The target was a germin-like protein from wheat (Triticum), or possibly one domain of it. Its binding site was a face of β-strands and adjoining loops, with hydrophobic side chains interspersed among polar and charged ones.

Target sequence: MNGFLYKHPSTILASDLKTLLLNHAVRSSANIVTAAEFPGLNTLGMSMARTDIDPYDVVLPHSHPRASEMMFVPSGSVLAAFFDTTGKLFQKRLREGDVFIFPRGLVHFIMNYGLRLATMFSVLSSQNPSVVGITHAMFAPDSDVVEGWWPE

The starting design was a helical minibinder of 91 residues: DDDDDDDINKAFKKLLKTMRAILAIFSASPGNNKSQKKFAKKLKDLIKSMKKDYKKNGKVSEKELEKYMKKYHKIVKKYVDDMDDDDDELN

In silico complex, binder last:
């Protein structure tokens, strides 16, 4: 089923590729509004984030040590996933209108598998949830063979 | 059209960075199922092909980039389509 695209997913036109590569006006980003940006959040126990993900891009694995995150997808299609404490991957395909929860402290990532920009809004259960990226020791593609062909 | 070469190489490098990040994610997971392992293998093979071509030529044509993007899209869509069945078995 393809409720979020007018084109069959297995077909990509040259014009679609050019749009993805050359005319994309929005880059993948994540912006969290916390007590630092909006001091009225102090002691309220919440914050909000907007995340935009380019077609076929990924929000890298990260965690919020003191906050759970409830994410709403108003547009686009994403694979949302988190790892439990044993390292098992839990994942779900989300479409427009879907909600997903990343449990507090768990490592999670989001992948846009669609041909359009994906936008998400999240509410986090802390006014200052912080973001902790995954250490290079676990997810360090740059530390092995990648450097040999990356231009400077 | 010749003035697009720099943008094409930037897009190629971004695509390759994204693919390597995804591969690292799925390579680090100890509990990968059959579908996840197959996805990682296909992605790894495509990355090798892209890396070999870039190392030889120092740049990539727009047509080559379109080919790689199409292959990447197909690999991702196959994984996403297949994963729905696998996610129900444990819970």
């Amino acid at each position: 089923m393809n409720g979020f695209l007018y084109k069959h997913p297995s077909t990509i036109l040259a014009s679609d590729l050019k749009t993805l590569l050359l005319n994309h006006a929005v880059r993948s980003s994540a912006n969290i509004v916390t007590a630092a940006e909006f001091p009225g959040l102090n002691t309220l126990g919440m914050s909000m984030a907007r995340t935009d993900i380019d077609p076929y891009d990924v929000v890298l694995p990260h965690s919020h040590p003191r906050a759970s995150e409830m994410m709403f997808v108003p547009s686009g299609s994403v694979l949302a996933a988190f790892f439990d404490t044993t390292g098992k991957l839990f994942q779900k395909r989300l479409r427009e209108g879907d909600v997903f929860i990343f449990p507090r402290g768990l490592v999670h990532f989001i992948m846009n598998y669609g041909l359009r920009l994906a936008t998400m809004f999240s509410v986090l259960s802390s006014q200052n949830p912080s973001v902790v990226g995954i250490t290079h020791a676990m997810f360090a593609p740059d530390s092995d063979v990648v450097e040999g062909w990356w231009p400077e | 059209d010749d003035d697009d070469d720099d943008d094409i190489n930037k897009a190629f490098k971004k695509l390759l960075k994204t693919m390597r990040a995804i591969l690292a994610i799925f390579s680090a997971s100890p509990g990968n199922n059959k579908s996840q392992k197959k996805f990682a293998k296909k992605l790894k093979d495509l990355i090798k092909s892209m890396k070999k071509d870039y190392k030889k030529n120092g740049k990539v044509s727009e047509k080559e980039l379109e080919k790689y993007m199409k292959k990447y899209h197909k690999i991702v869509k196959k994984y996403v389509d297949d994963m729905d069945d696998d996610d129900d078995e444990l819970n």

All structures and outcomes here were computed, and every verdict on binding came from a prediction, not a measurement.

At the start, the binder's first helix lay against target residues including Val58, Leu89, Phe109 and Phe139. Its third helix and acidic tail ran past target Tyr56, Tyr113, Gln91 and Arg93. Each round made one change to the template, meaning the best design up to that point.

## Round 1: position 36

Gln36→Arg left an equally good binder in the prediction. The glutamine, in the second helix, had only grazed target Leu89 and Gln91, whereas arginine packed against Leu89. Elsewhere, binder Val76 reached target Met111 and binder Asp81 lost its salt bridge to target Arg93. These differences may have offset each other, and the template was kept.

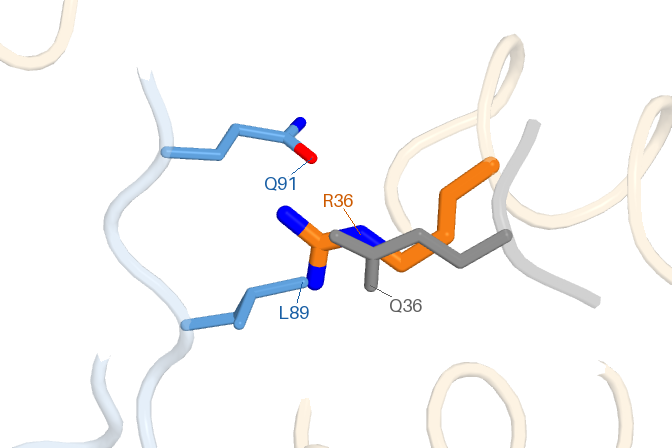
Gln36→Arg near target Leu89 and Gln91, with the old side chain in gray, the new one in orange and target residues in blue. Dashes in these pictures mark polar contacts in a single prediction; the text counts only contacts that most of the models share.

## Round 2: position 79

Tyr79→Gln was examined next, and it diminished predicted binding. The tyrosine, in the third helix, had both hydrogen-bonded to and packed against target Gln91, which glutamine scarcely reached. The pose shifted, and binder Ile22 lost target Val58 and Met111, although other packing formed. Hydrogen-bonding ability alone was apparently not enough without the ring's reach and surface. The change was dropped.

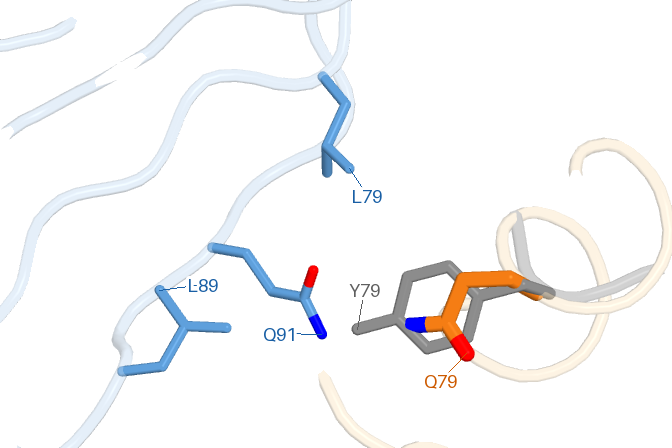
Tyr79→Gln with target Leu79, Leu89 and Gln91.

## Round 3: position 26

Once Phe26→Val was introduced, the modelled interaction weakened. Phenylalanine had extended from the first helix onto target Leu89 and Phe109. Valine made no lasting contact, and the binder moved. Though also hydrophobic, valine was probably too short to cover this patch, and Phe26 stayed.

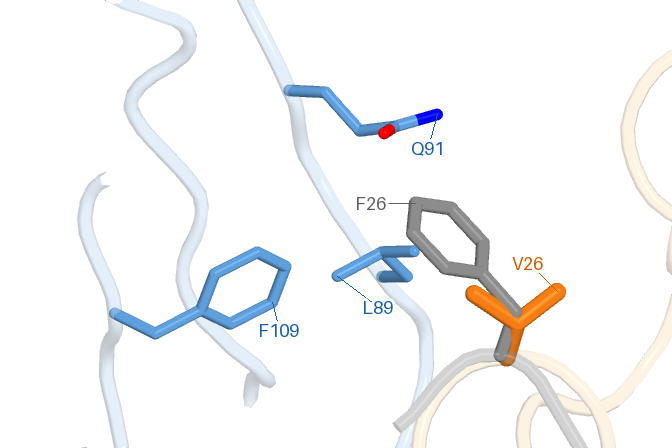
Phe26→Val with target Leu89, Gln91 and Phe109.

## Round 4: position 84

Asp84→Glu seemed to help predicted binding. The aspartate, in the tail, had formed a salt bridge with target Arg93, yet the longer glutamate hardly met that residue. In the shifted pose, the backbone of binder Met83 hydrogen-bonded to Arg93, and binder Val76 packed on target Tyr56 and Met111. Binder Met69 and His73 gave up some contacts. The benefit probably came from this resettling more than from glutamate's own contacts, and the design became the template.

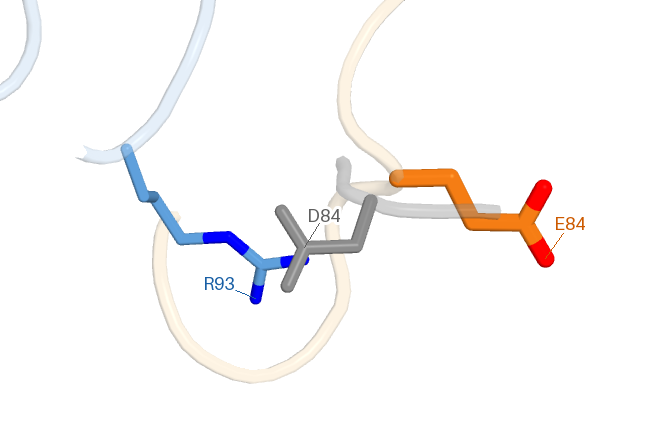
Asp84→Glu beside target Arg93.

## Round 5: position 84

Placed in the new template, Glu84→Thr was computed to be unfavorable to binding. Threonine lost even the faint contact with target Arg93. As the pose moved, neighboring binder Asp85 lost its packing on target Lys92 and Arg93 and its hydrogen bond to the Arg93 backbone. A short, β-branched residue may have bent the tail away, suggesting that position 84 acted through its neighbors. Glu84 was retained.

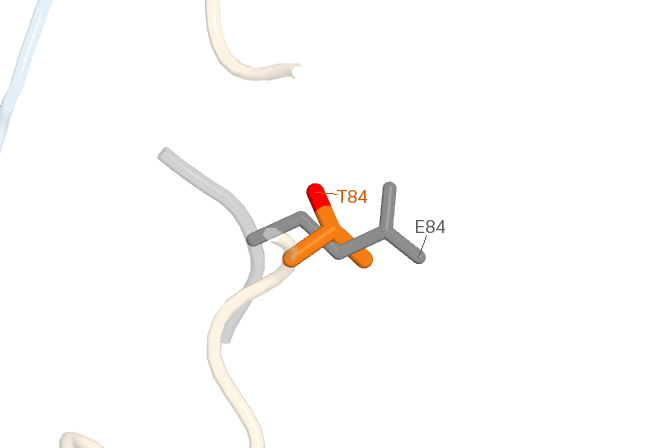
Glu84→Thr, with the old binder overlaid on the new pose and no target residue near enough to draw.

## Round 6: position 80

Val80→Leu appeared to impair modelled binding severely. Valine, late in the third helix, had packed on target Arg93 and Tyr113 while its backbone hydrogen-bonded to Arg93. Leucine kept the packing but not the bond. The pose shifted, costing binder Tyr72 its hydrogen bond to the backbone of target Tyr56, and binder Val76 its packing on target Tyr56 and Met111. The extra bulk probably displaced the helix, and new contacts near the binder's N-terminus did not compensate. The template was unchanged.

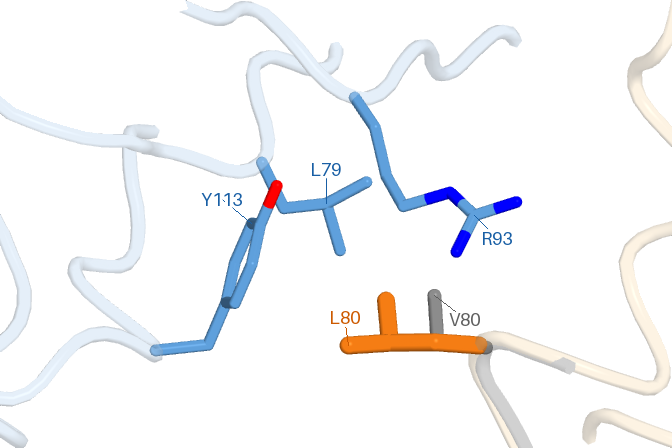
Val80→Leu with target Leu79, Arg93 and Tyr113, the old binder overlaid on the new pose.

## Round 7: position 30

Pro30→Ala left the binder about as strong in the prediction. Proline, in the loop after the first helix, had rested on target Gly87. Alanine, which has the backbone NH that proline lacks, formed a backbone-to-backbone hydrogen bond with Gly87 and also packed on target Lys88. Binder Phe26 lost target Phe109, however, which may have cancelled any gain. The change was not carried forward.

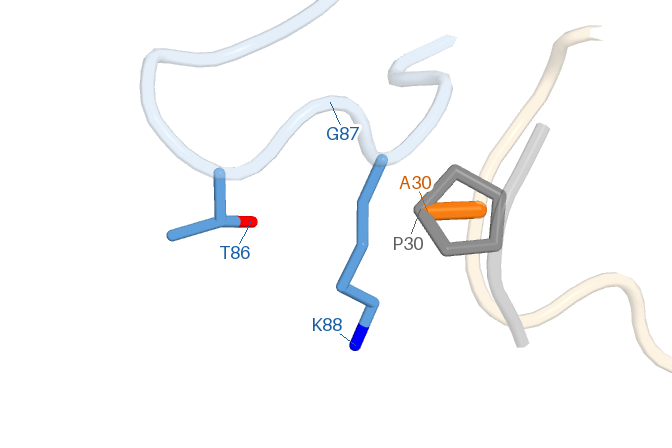
Pro30→Ala with target Thr86, Gly87 and Lys88.

## Round 8: position 18

When Thr18→Lys was tested, predicted binding declined. Threonine, in the first helix, had hydrogen-bonded to target Asp57 and packed on target Val58. Lysine formed a salt bridge with Asp57 and packed against it, but left Val58. An exposed ion pair from a flexible side chain was perhaps worth less than threonine's compact mix of polar and nonpolar contact. Thr18 stayed.

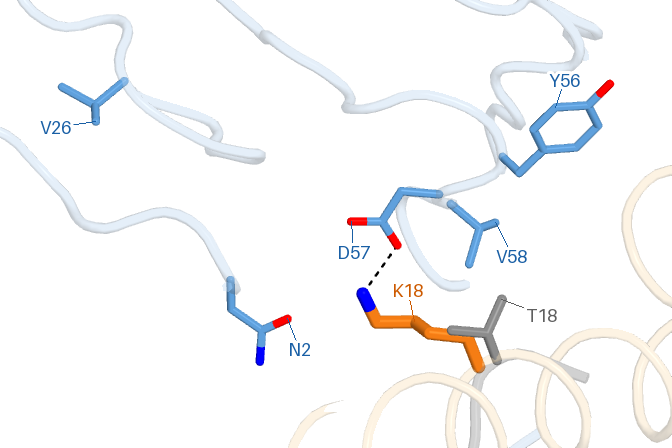
Thr18→Lys with target Asn2, Val26, Tyr56, Asp57 and Val58.

## Round 9: position 51

With Lys51→Gln in place, the modelled interaction persisted essentially unaltered. The lysine, in the second helix, had hydrogen-bonded to the backbone of target Asp144, while glutamine found no stable partner. That bond probably contributed little, as is common where water competes for the same groups. The template was kept.

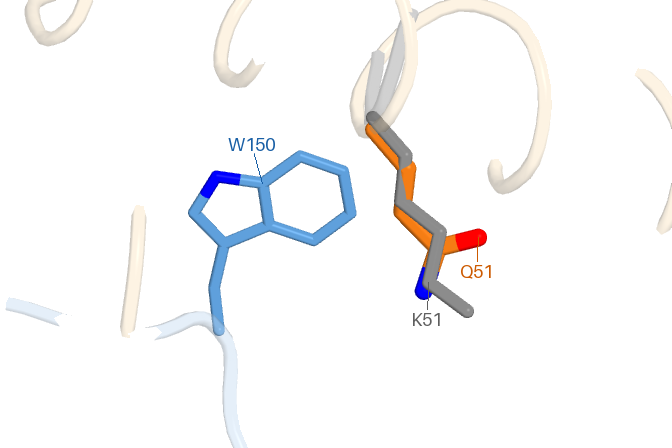
Lys51→Gln near target Trp150, with the old binder overlaid on the new pose.

## Round 10: position 85

Asp85→Asn seemed to hurt computed binding. This tail aspartate had packed on target Lys92 and Arg93, made a salt bridge with Arg93 and hydrogen-bonded to its backbone. Asparagine, similar in size but neutral, held none of these contacts. The pose shifted, and the backbones of binder Val80 and Met83 also let go of Arg93, although binder Asp81 bridged to it. The carboxylate likely anchored this whole stretch, and Asp85 was retained.

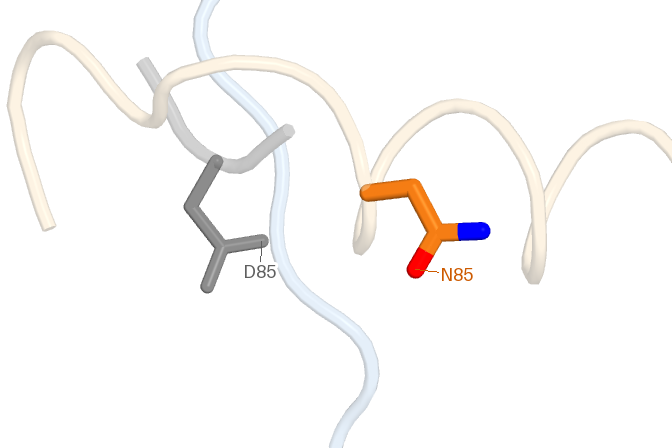
Asp85→Asn, with the old binder overlaid on the new pose and no target residue within drawing range.

## Round 11: position 80

In the prediction, Val80→Glu was highly unfavorable to binding. Glutamate formed a salt bridge with target Arg93, as did binder Glu84, and still packed on target Tyr113. But valine's backbone bond and packing with Arg93 were gone. In the shifted pose, binder Phe26, Val76 and Asp85 lost target Phe109, Met111 and Lys92, respectively. Taken with leucine, this suggested that a longer side chain fitted poorly here, charged or not. The change was dropped.

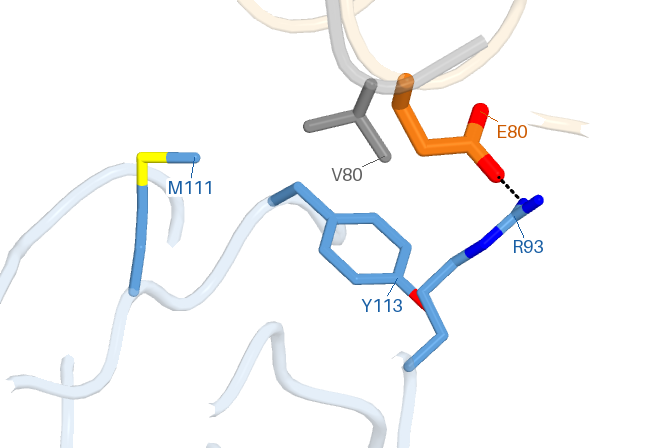
Val80→Glu with target Arg93, Met111 and Tyr113.

## Round 12: position 51

Lys51→Glu appeared to have no real effect on predicted binding. The hydrogen bond to the backbone of target Asp144 disappeared, and glutamate made no persistent contact. Reversing the charge near an acidic loop might have been costly, so the side chain was probably free to point into solvent. The template stood.

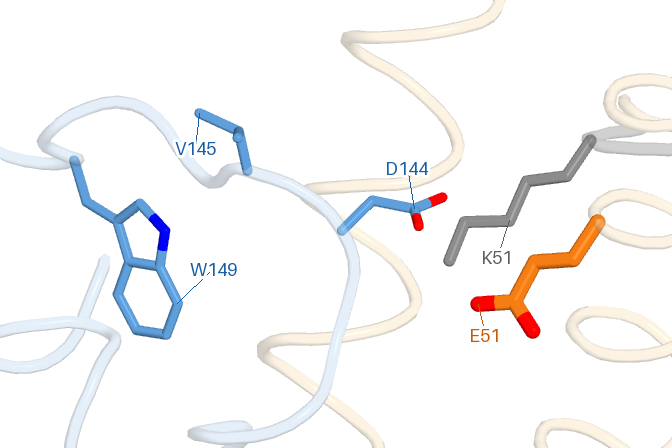
Lys51→Glu with target Asp144, Val145 and Trp149.

## Round 13: position 51

Lys51→Arg gave a binder predicted to be about as good as the template. Arginine kept the positive charge but traded the bond to the target Asp144 backbone for a glancing contact with target Asp142. With neutral, acidic and basic replacements all alike, the position looked peripheral. Lys51 stayed.

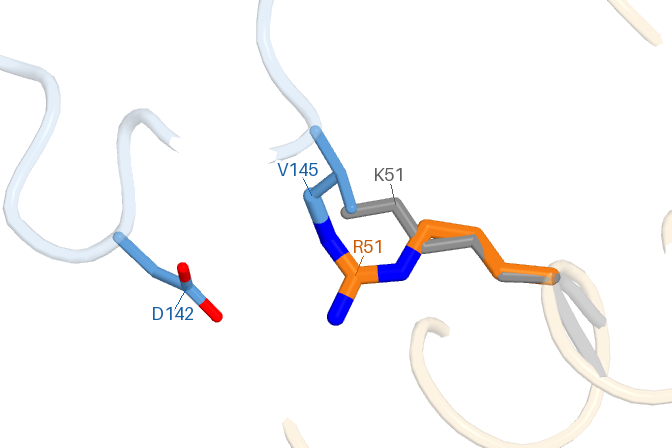
Lys51→Arg with target Asp142 and Val145, the old binder overlaid on the new pose.

## Round 14: position 85

Asp85→Trp was examined, and it sharply diminished modelled binding. Tryptophan kept none of the aspartate's contacts with target Lys92 and Arg93. The binder shifted, gaining packing on target Leu17 and Leu21, while binder Thr18, Val76 and Met83 lost contacts with target Asp57, Tyr56 and Arg93, respectively. Like asparagine, tryptophan removed the charge, and its bulk may explain the heavier penalty. The change was discarded.

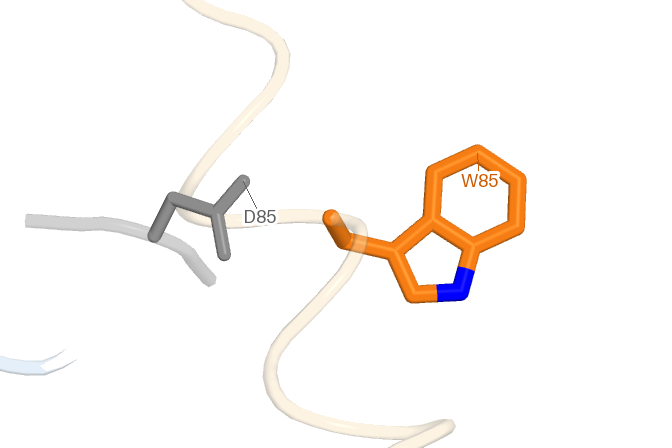
Asp85→Trp, with the old binder overlaid on the new pose and no target residue close enough to show.

## Round 15: position 30

Once Pro30→Lys was introduced, the predicted interaction strengthened. Lysine kept proline's packing on target Gly87 and added a backbone-to-backbone hydrogen bond with it. The pose shifted so that binder Ile25 and Ser29 packed on target Leu89, with Ser29 also bonding to its backbone, while binder Phe26 lost target Phe109. Alanine had made the same Gly87 bond without benefit, so the closer fit around Leu89 was the likelier cause. The contacts did not reveal why lysine promoted it. This design became the template.

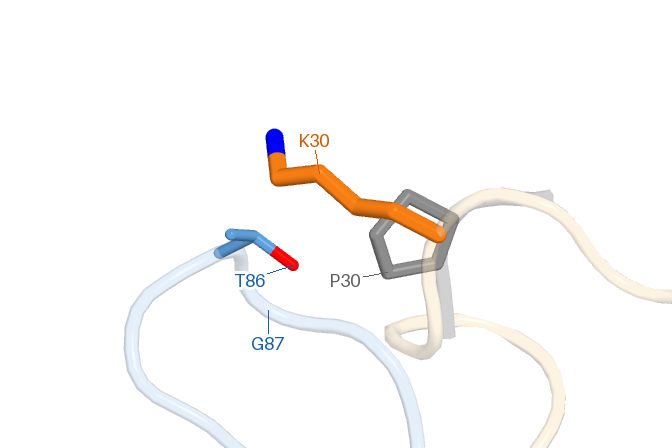
Pro30→Lys with target Thr86 and Gly87.

## What the predictions favored

The best design overall carried Pro30→Lys + Asp84→Glu. It had a confidently modelled interface and was predicted to bind far better than the starting design.

Final sequence: DDDDDDDINKAFKKLLKTMRAILAIFSASKGNNKSQKKFAKKLKDLIKSMKKDYKKNGKVSEKELEKYMKKYHKIVKKYVDDMEDDDDELN

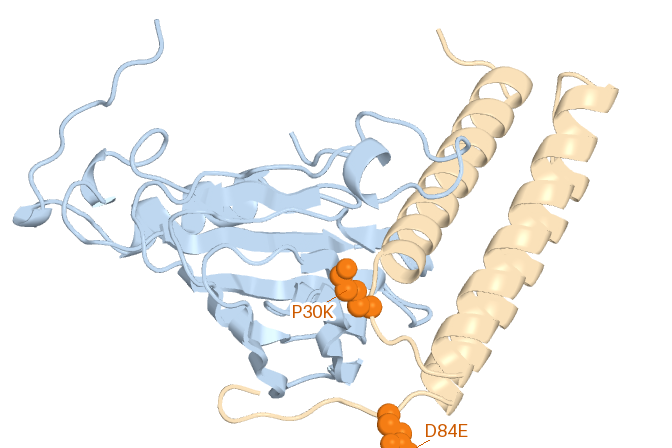
The final complex, with the target in pale blue, the binder in pale orange and the side chains that differ from the start as orange spheres.

Along the binder's first helix, the predictions favored compact, polar Thr18 by target Asp57 and Val58, and large, hydrophobic Phe26 on target Leu89. Binder Ile25, never varied, covered target Pro61, Phe83, Leu89 and Phe109. In the following loop, Lys30 was preferred, with its backbone paired to target Gly87.

In the third helix and tail, the models favored aromatic Tyr79 against target Gln91, small, hydrophobic Val80 against target Arg93 and Tyr113, and acidic Asp85 at target Lys92 and Arg93. Glutamate suited binder position 84, probably by positioning its neighbors. Binder positions 36 and 51 tolerated every replacement tried.

The predictions argued against shortening binder residues 26 or 79, lengthening residue 80, or removing the carboxylate at 84 or 85. They also disfavored trading a close fit for a new salt bridge, as happened at binder positions 18 and 80.